The target was the FlgN protein from Acetoanaerobium.

Target sequence: MTTYQEILETLQLQLQLNIELLDLAKEKTQILKDNETSRLMALSQQEERLVRAVIDAEKKRGKLVAKLNWGKDRLENLVEMSLKDAPELAREIQMTGEQLKTVLEELELINNLNDKIIGFVLDQIEFTKNVLLSDDSPTTYKKSKGNYAAEAQRLDKKLFEDKF

Starting nanobody (VHH), numbered sequentially along the chain: QVQLQESGGGLVQPGGSLRLSCAASGSLVMYYDTGWYRQPPGKQREWVATIKQIFSTEYADSVKGRFAISRDNAKNTVYLQMNDLKPEDTAVYYCNASYRYKNSWGQGTQVTVSS

The predicted pose of the binder on its target:
Amino acid sequence: MTTYQEILETLQLQLQLNIELLDLAKEKTQILKDNETSRLMALSQQEERLVRAVIDAEKKRGKLVAKLNWGKDRLENLVEMSLKDAPELAREIQMTGEQLKTVLEELELINNLNDKIIGFVLDQIEFTKNVLLSDDSPTTYKKSKGNYAAEAQRLDKKLFEDKF
Amino acid sequence: QVQLQESGGGLVQPGGSLRLSCAASGSLVMYYDTGWYRQPPGKQREWVATIKQIFSTEYADSVKGRFAISRDNAKNTVYLQMNDLKPEDTAVYYCNASYRYKNSWGQGTQVTVSS
């Protein structure tokens, strides 16, 4: 089995795993909207296994590309070199790589949507805590507008800036 | 607001291992990107490792291959497995949880690697 054949098989595995991640990411959207914490925890176990498998596939591809001694592992470089070194595989490498790019772009969009929904969930948690734990103070109402977040940001900025 | 408590630091010989834990309360770690920073004696705090909400991980070059970050959502805890420890790994290690501009920090745990 040639290095280019192994690269193609690794790309095919990455494609399958990222399709599964995309399906999970879409399910995650609804779970987050419904604020179903136990279902989110169950989904996250499956997500973790898939992400670990993607990371392992990336490491394998990196090692295979390193055997080829021609720079960084980029799809455009893989296609270009496959046309030269393994022309019989080049079309499949290109097609698989293009499909993977499309899936990764969609996954990024869904992950960004889920990140925004998480922000909404966190804001609801802070508002609820301030209302339930307050003595009806205007200061507490002011804090529910993000005072906790502002204090955390200020402390983090101070600690981070002390490093420089 | 999430509150963080580190543990697992200590004195270890070069080549040894430690596992740091970062237990969270007040919120769920699964909502945040979480990570570890360290402050060596007399030096500025430096980034060590991050695990994103979506489980992807990143490491500083100085620790790649020796350290592994993980998150257990059920235990609401983030871990840093530190292997093949070197004297230059001596530092106070801090846990961080972040979302956008919001950051929470623990109080730190001392790791000392001494021959």

All structures and effects described here were predicted by computation, and no binding was measured.

The first variant carried Y99T in CDR3, where the binder's Tyr99 had hydrogen-bonded to the backbone of target Asp115 and Gly119 and packed against both residues and Leu122. The substitution was predicted to be strongly deleterious. No reliable binding mode emerged, probably because threonine is too short to span the surface that the ring covered.

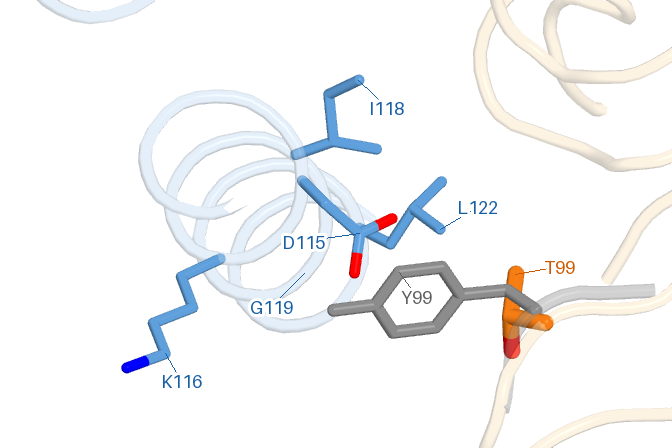
Y99T laid onto the earlier pose near target Asp115, Gly119 and Leu122, with the old side chain gray, the new one orange and target residues blue. Throughout, dashed lines are the polar contacts of just the one model drawn; the discussion ignores those that don't recur across predictions.

Y99H exchanged the same tyrosine, with its contacts to target Asp115, Gly119 and Leu122, for another aromatic residue. Predicted binding was stronger, and this variant became the best design so far. In a shifted pose, His99 kept the hydrogen bond to the Asp115 backbone, added one to its side chain, and packed against Asp115, Ile118 and Leu122, while the Gly119 contacts were lost. Imidazole may suit this spot because it combines a flat packing face, which threonine lacks, with ring nitrogens that can donate a hydrogen bond to a carboxylate. Subsequent variants were built on this design.

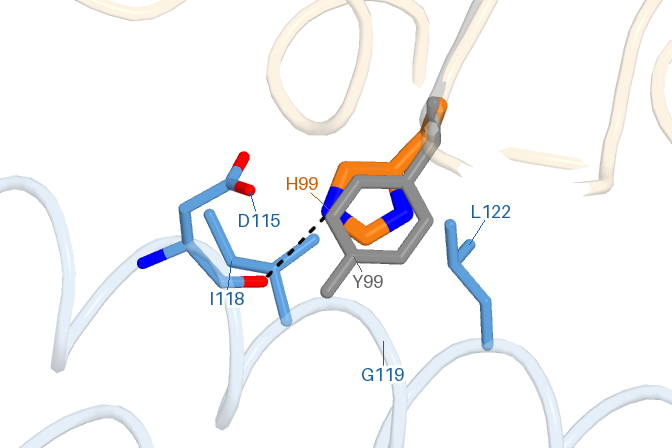
Y99H with target Asp115, Ile118, Gly119 and Leu122, the old binder laid onto the new pose.

In CDR1, Y32N replaced a tyrosine that rested against target Leu122. The result was a large predicted loss. The complex could no longer be modelled with confidence, suggesting that a small polar amide was a poor replacement for an aromatic ring against the leucine.

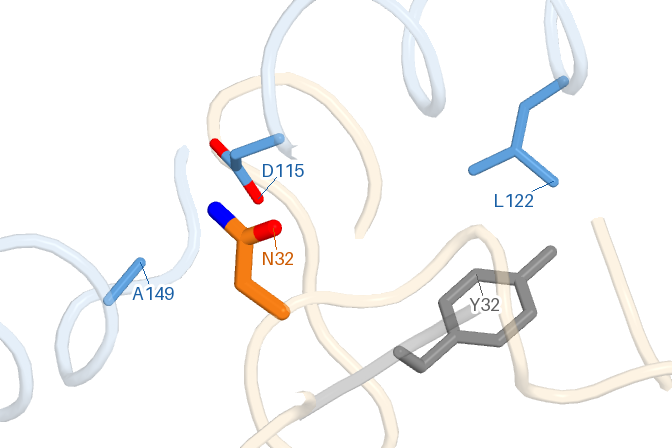
Y32N laid onto the earlier pose near target Asp115, Leu122 and Ala149.

A97V enlarged a CDR3 alanine that had no consistent contact with the target. It was expected to reduce affinity sharply, and the variant had no dependable pose. Target contacts did not explain this, although a branched side chain at the base of CDR3 might disturb the loop that presents His99.

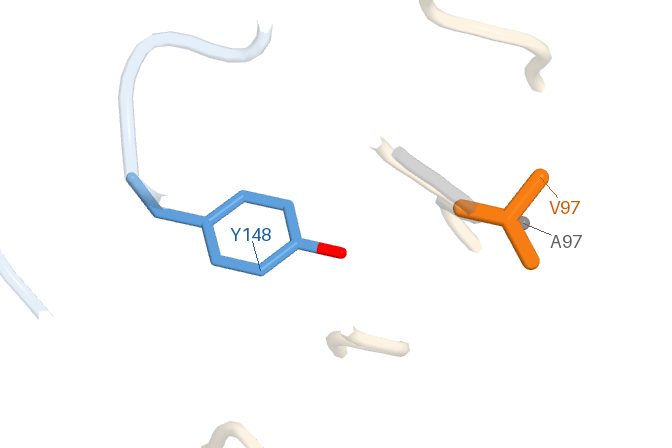
A97V laid onto the earlier pose near target Tyr148.

S27T added a methyl group to a CDR1 serine that only grazed target Leu122. This substitution was predicted to be neutral and was not kept. The pose shifted, and Thr27 brushed Leu122, Ile125 and Lys129 of the target, contacts that were apparently too light to matter.

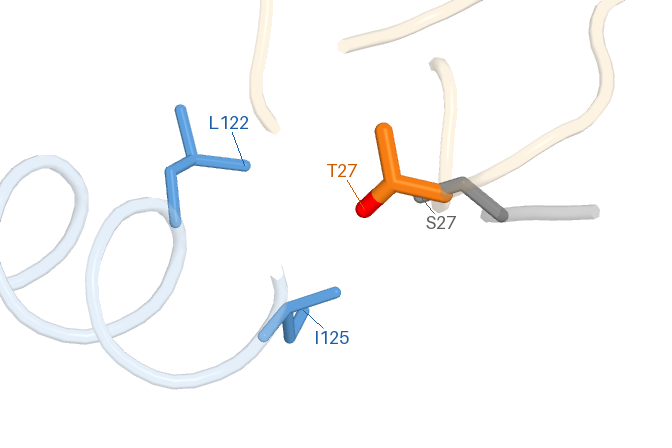
S27T with target Leu122 and Ile125.

R100Y altered the CDR3 arginine that had formed a salt bridge with target Asp115 in the starting design, but only lightly touched Asp115 and Lys116 in the best design so far. Predicted binding was much weaker, with no convincing placement of the nanobody. The light contacts alone did not account for so large an effect, but removing a positive charge near Asp115 was a plausible cause.

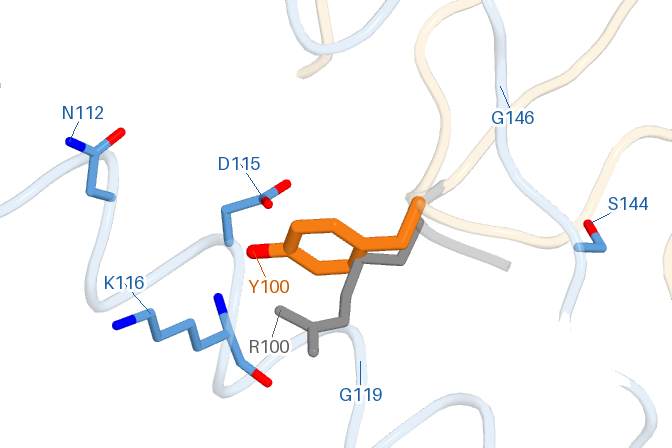
R100Y laid onto the earlier pose near target Asn112, Asp115 and Lys116.

E58Q removed the negative charge of a CDR2 glutamate that made no lasting target contact. Affinity was expected to stay about the same, and Glu58 was retained. Although the pose moved, Gln58 also stayed clear of the target, so charge at this position seemed to matter little.

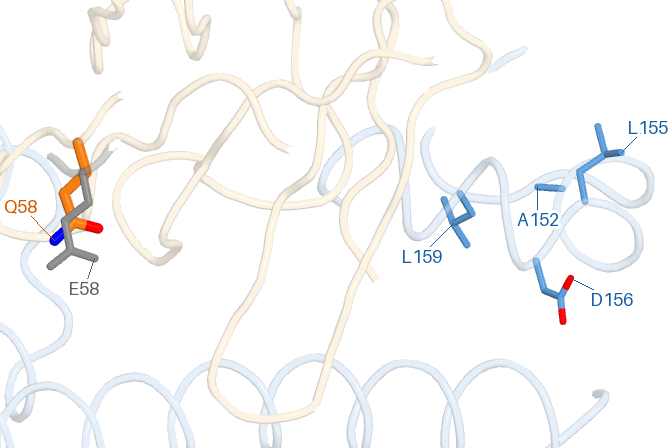
E58Q with target Ala152, Leu155, Asp156 and Leu159.

Y32R put a long, positively charged side chain in place of the CDR1 tyrosine that packed on target Leu122. The substitution was expected to hurt badly, and the modelled binding mode became uncertain. With asparagine and arginine faring alike, length alone did not appear sufficient, and the leucine probably favored the broad nonpolar face of the ring.

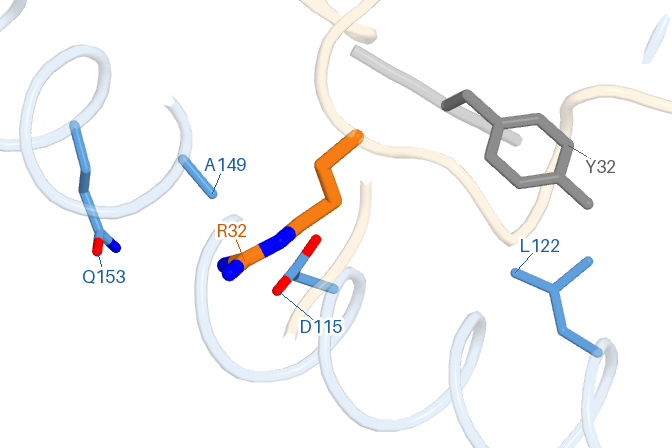
Y32R laid onto the earlier pose near target Asp115, Leu122 and Gln153.

N103S shortened a CDR3 asparagine that had hydrogen-bonded to target Asp156 in the starting design but had no persistent contact in the best design so far. There was no appreciable predicted gain or loss, and the substitution was set aside. Ser103 likewise found no stable partner as the pose shifted, consistent with a position that no longer contributed to the interface.

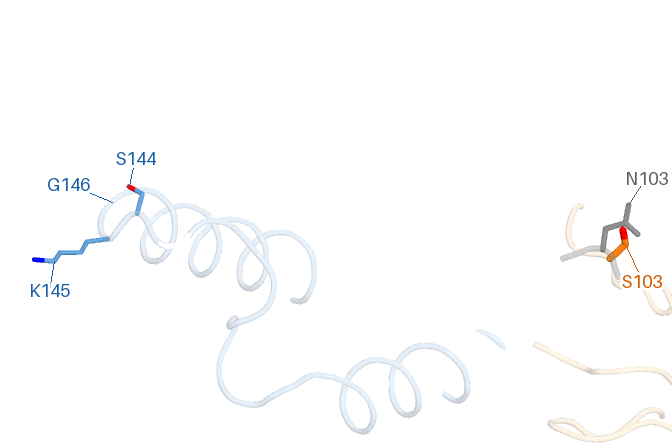
N103S with target Ser144, Lys145 and Gly146.

Y101F removed the hydroxyl from another CDR3 residue. The backbone of Tyr101 had initially hydrogen-bonded to target Gln153, but the residue had no regular contact once His99 was in place. Predicted binding was essentially unchanged, so the tyrosine stayed. The pose shifted without Phe101 engaging the target, and the hydroxyl appeared dispensable.

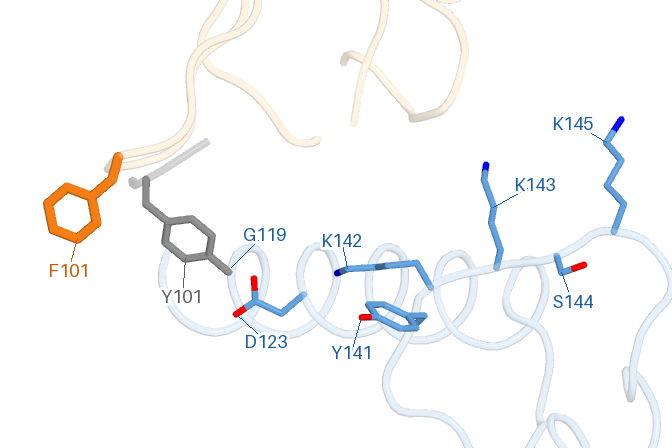
Y101F with target Gly119, Asp123 and Tyr141 to Lys145.

R100L introduced an aliphatic side chain where the binder's arginine skimmed target Asp115 and Lys116. A large predicted loss followed, and no trustworthy pose was obtained. Neither an aromatic nor an aliphatic residue had stood in for arginine, which supported a role for its charge or its hydrogen-bond donors beside this polar stretch of helix.

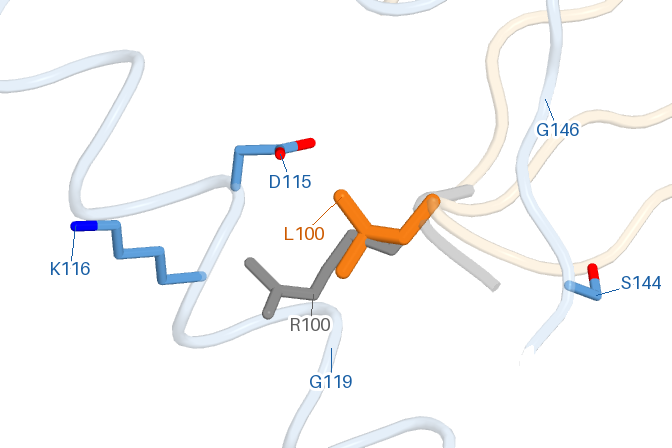
R100L laid onto the earlier pose near target Asp115, Lys116 and Gly119.

L28Y changed a CDR1 leucine that had packed against target Met41 at the start and now made only glancing contact with Thr37. It was predicted to be highly deleterious, leaving the nanobody without a well-defined position on the target. Losing so slight a contact was an unlikely explanation. The larger, more rigid tyrosine may instead have crowded the interface or distorted CDR1.

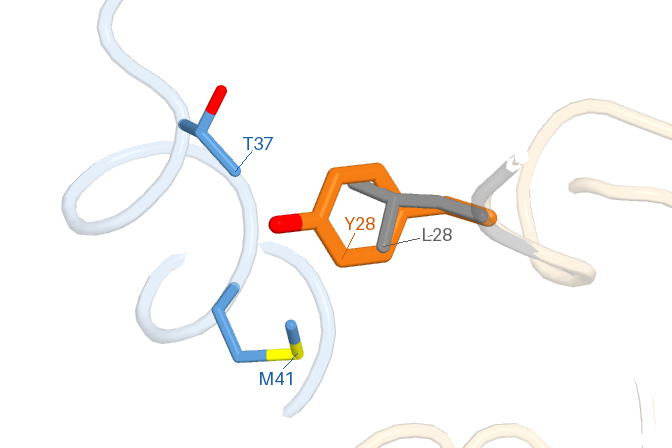
L28Y laid onto the earlier pose near target Thr37 and Met41.

In CDR2, T50I made a threonine with no sustained target contact larger and more hydrophobic. The substitution was expected neither to help nor to hurt, and it was not carried forward. Ile50 remained out of contact in a shifted pose, so the added nonpolar surface presumably had nothing on the target to pack against.

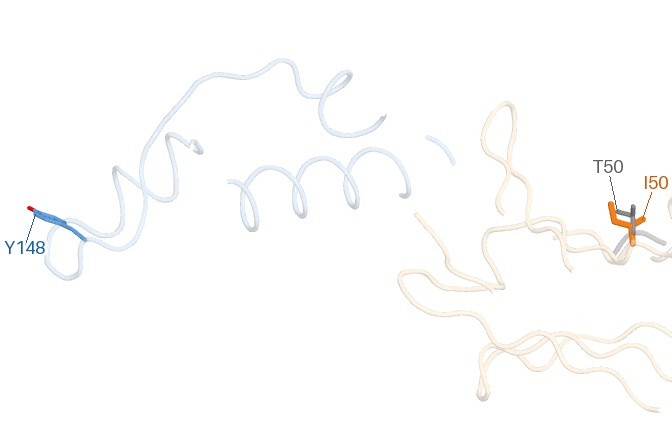
T50I with target Tyr148.

N103I placed a branched hydrophobic residue at the CDR3 position where asparagine had no steady partner. This too was predicted to be neutral, and Asn103 was kept. Ile103 formed no stable contact, the pose shifted, and the binder's Tyr31 lost its packing against target Leu40. Together with the serine variant, this suggested that position 103 tolerated quite different side chains.

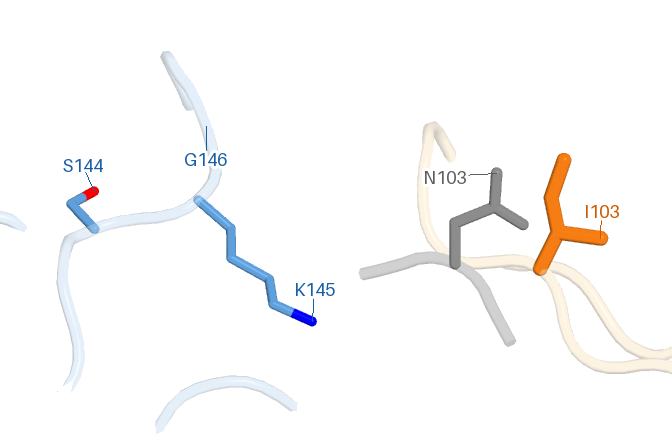
N103I with target Ser144, Lys145 and Gly146.

I54T replaced a CDR2 isoleucine that packed against target Asn111. The substitution was expected to enhance affinity, and the variant became the best design so far. The pose shifted, and Thr54 made only light contact with Lys28, Glu47, Val51 and Asn111 of the target. These contacts did not clearly explain the gain, but a smaller, hydroxyl-bearing side chain may sit more comfortably than isoleucine among mostly charged and polar neighbors.

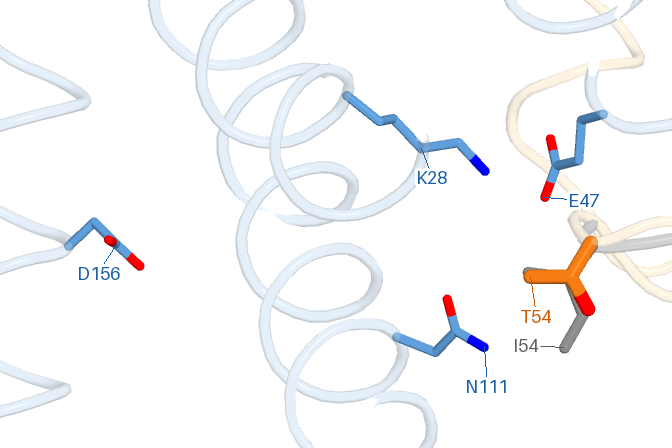
I54T with target Lys28, Glu47, Asn111 and Asp156.

The best design overall carried I54T/Y99H. Its predicted binding was much stronger than that of the starting nanobody, and its interface was modelled with confidence.

Final sequence: QVQLQESGGGLVQPGGSLRLSCAASGSLVMYYDTGWYRQPPGKQREWVATIKQTFSTEYADSVKGRFAISRDNAKNTVYLQMNDLKPEDTAVYYCNASHRYKNSWGQGTQVTVSS

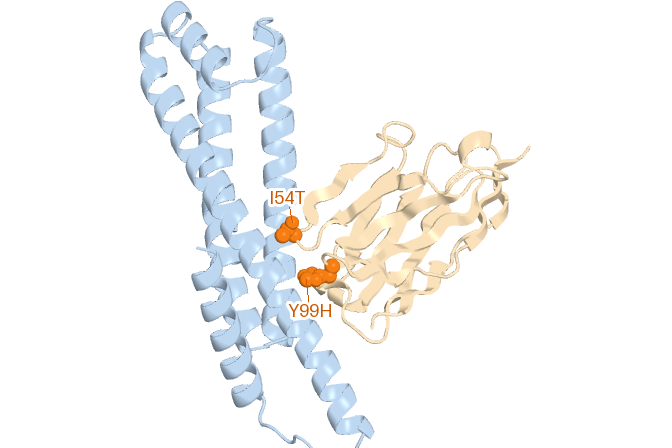
The final complex, with the target pale blue, the binder pale orange and the side chains that differ from the start as orange spheres.

Overall, the predictions favored a binder that covered the target's hydrophobic helical surface and met the surrounding charges with polar groups. At binder position 99 they favored histidine, which hydrogen-bonded to target Asp115 while packing on Ile118 and Leu122. They also favored arginine at 100, which in the final model formed a salt bridge with Asp115 and a hydrogen bond to Asn112, tyrosine at 32 against Leu122, and the small, polar threonine at 54.

Other binder residues supported the modelled interface but were not varied. Met30 packed on target Leu40 and Met41, Tyr31 on Leu40, Ile118, Val121 and Leu122, and Phe55 on Ser44, Glu47, Glu48 and Val51. The binder's Lys102 formed a salt bridge with target Asp123, while its Gln53 and Asn73 hydrogen-bonded to Lys28 and Ser44, respectively. Backbone hydrogen bonds linked binder Gln1 to target Glu126 and binder Gly26 to target Lys129.

The predictions disfavored replacing the ring at binder position 32 or 99 with the non-aromatic residues tried, placing uncharged hydrophobic residues at 100, and adding bulk at 28 or 97. The substitutions tried at 27, 50, 58, 101 and 103, where target contact was slight or absent, offered no predicted benefit.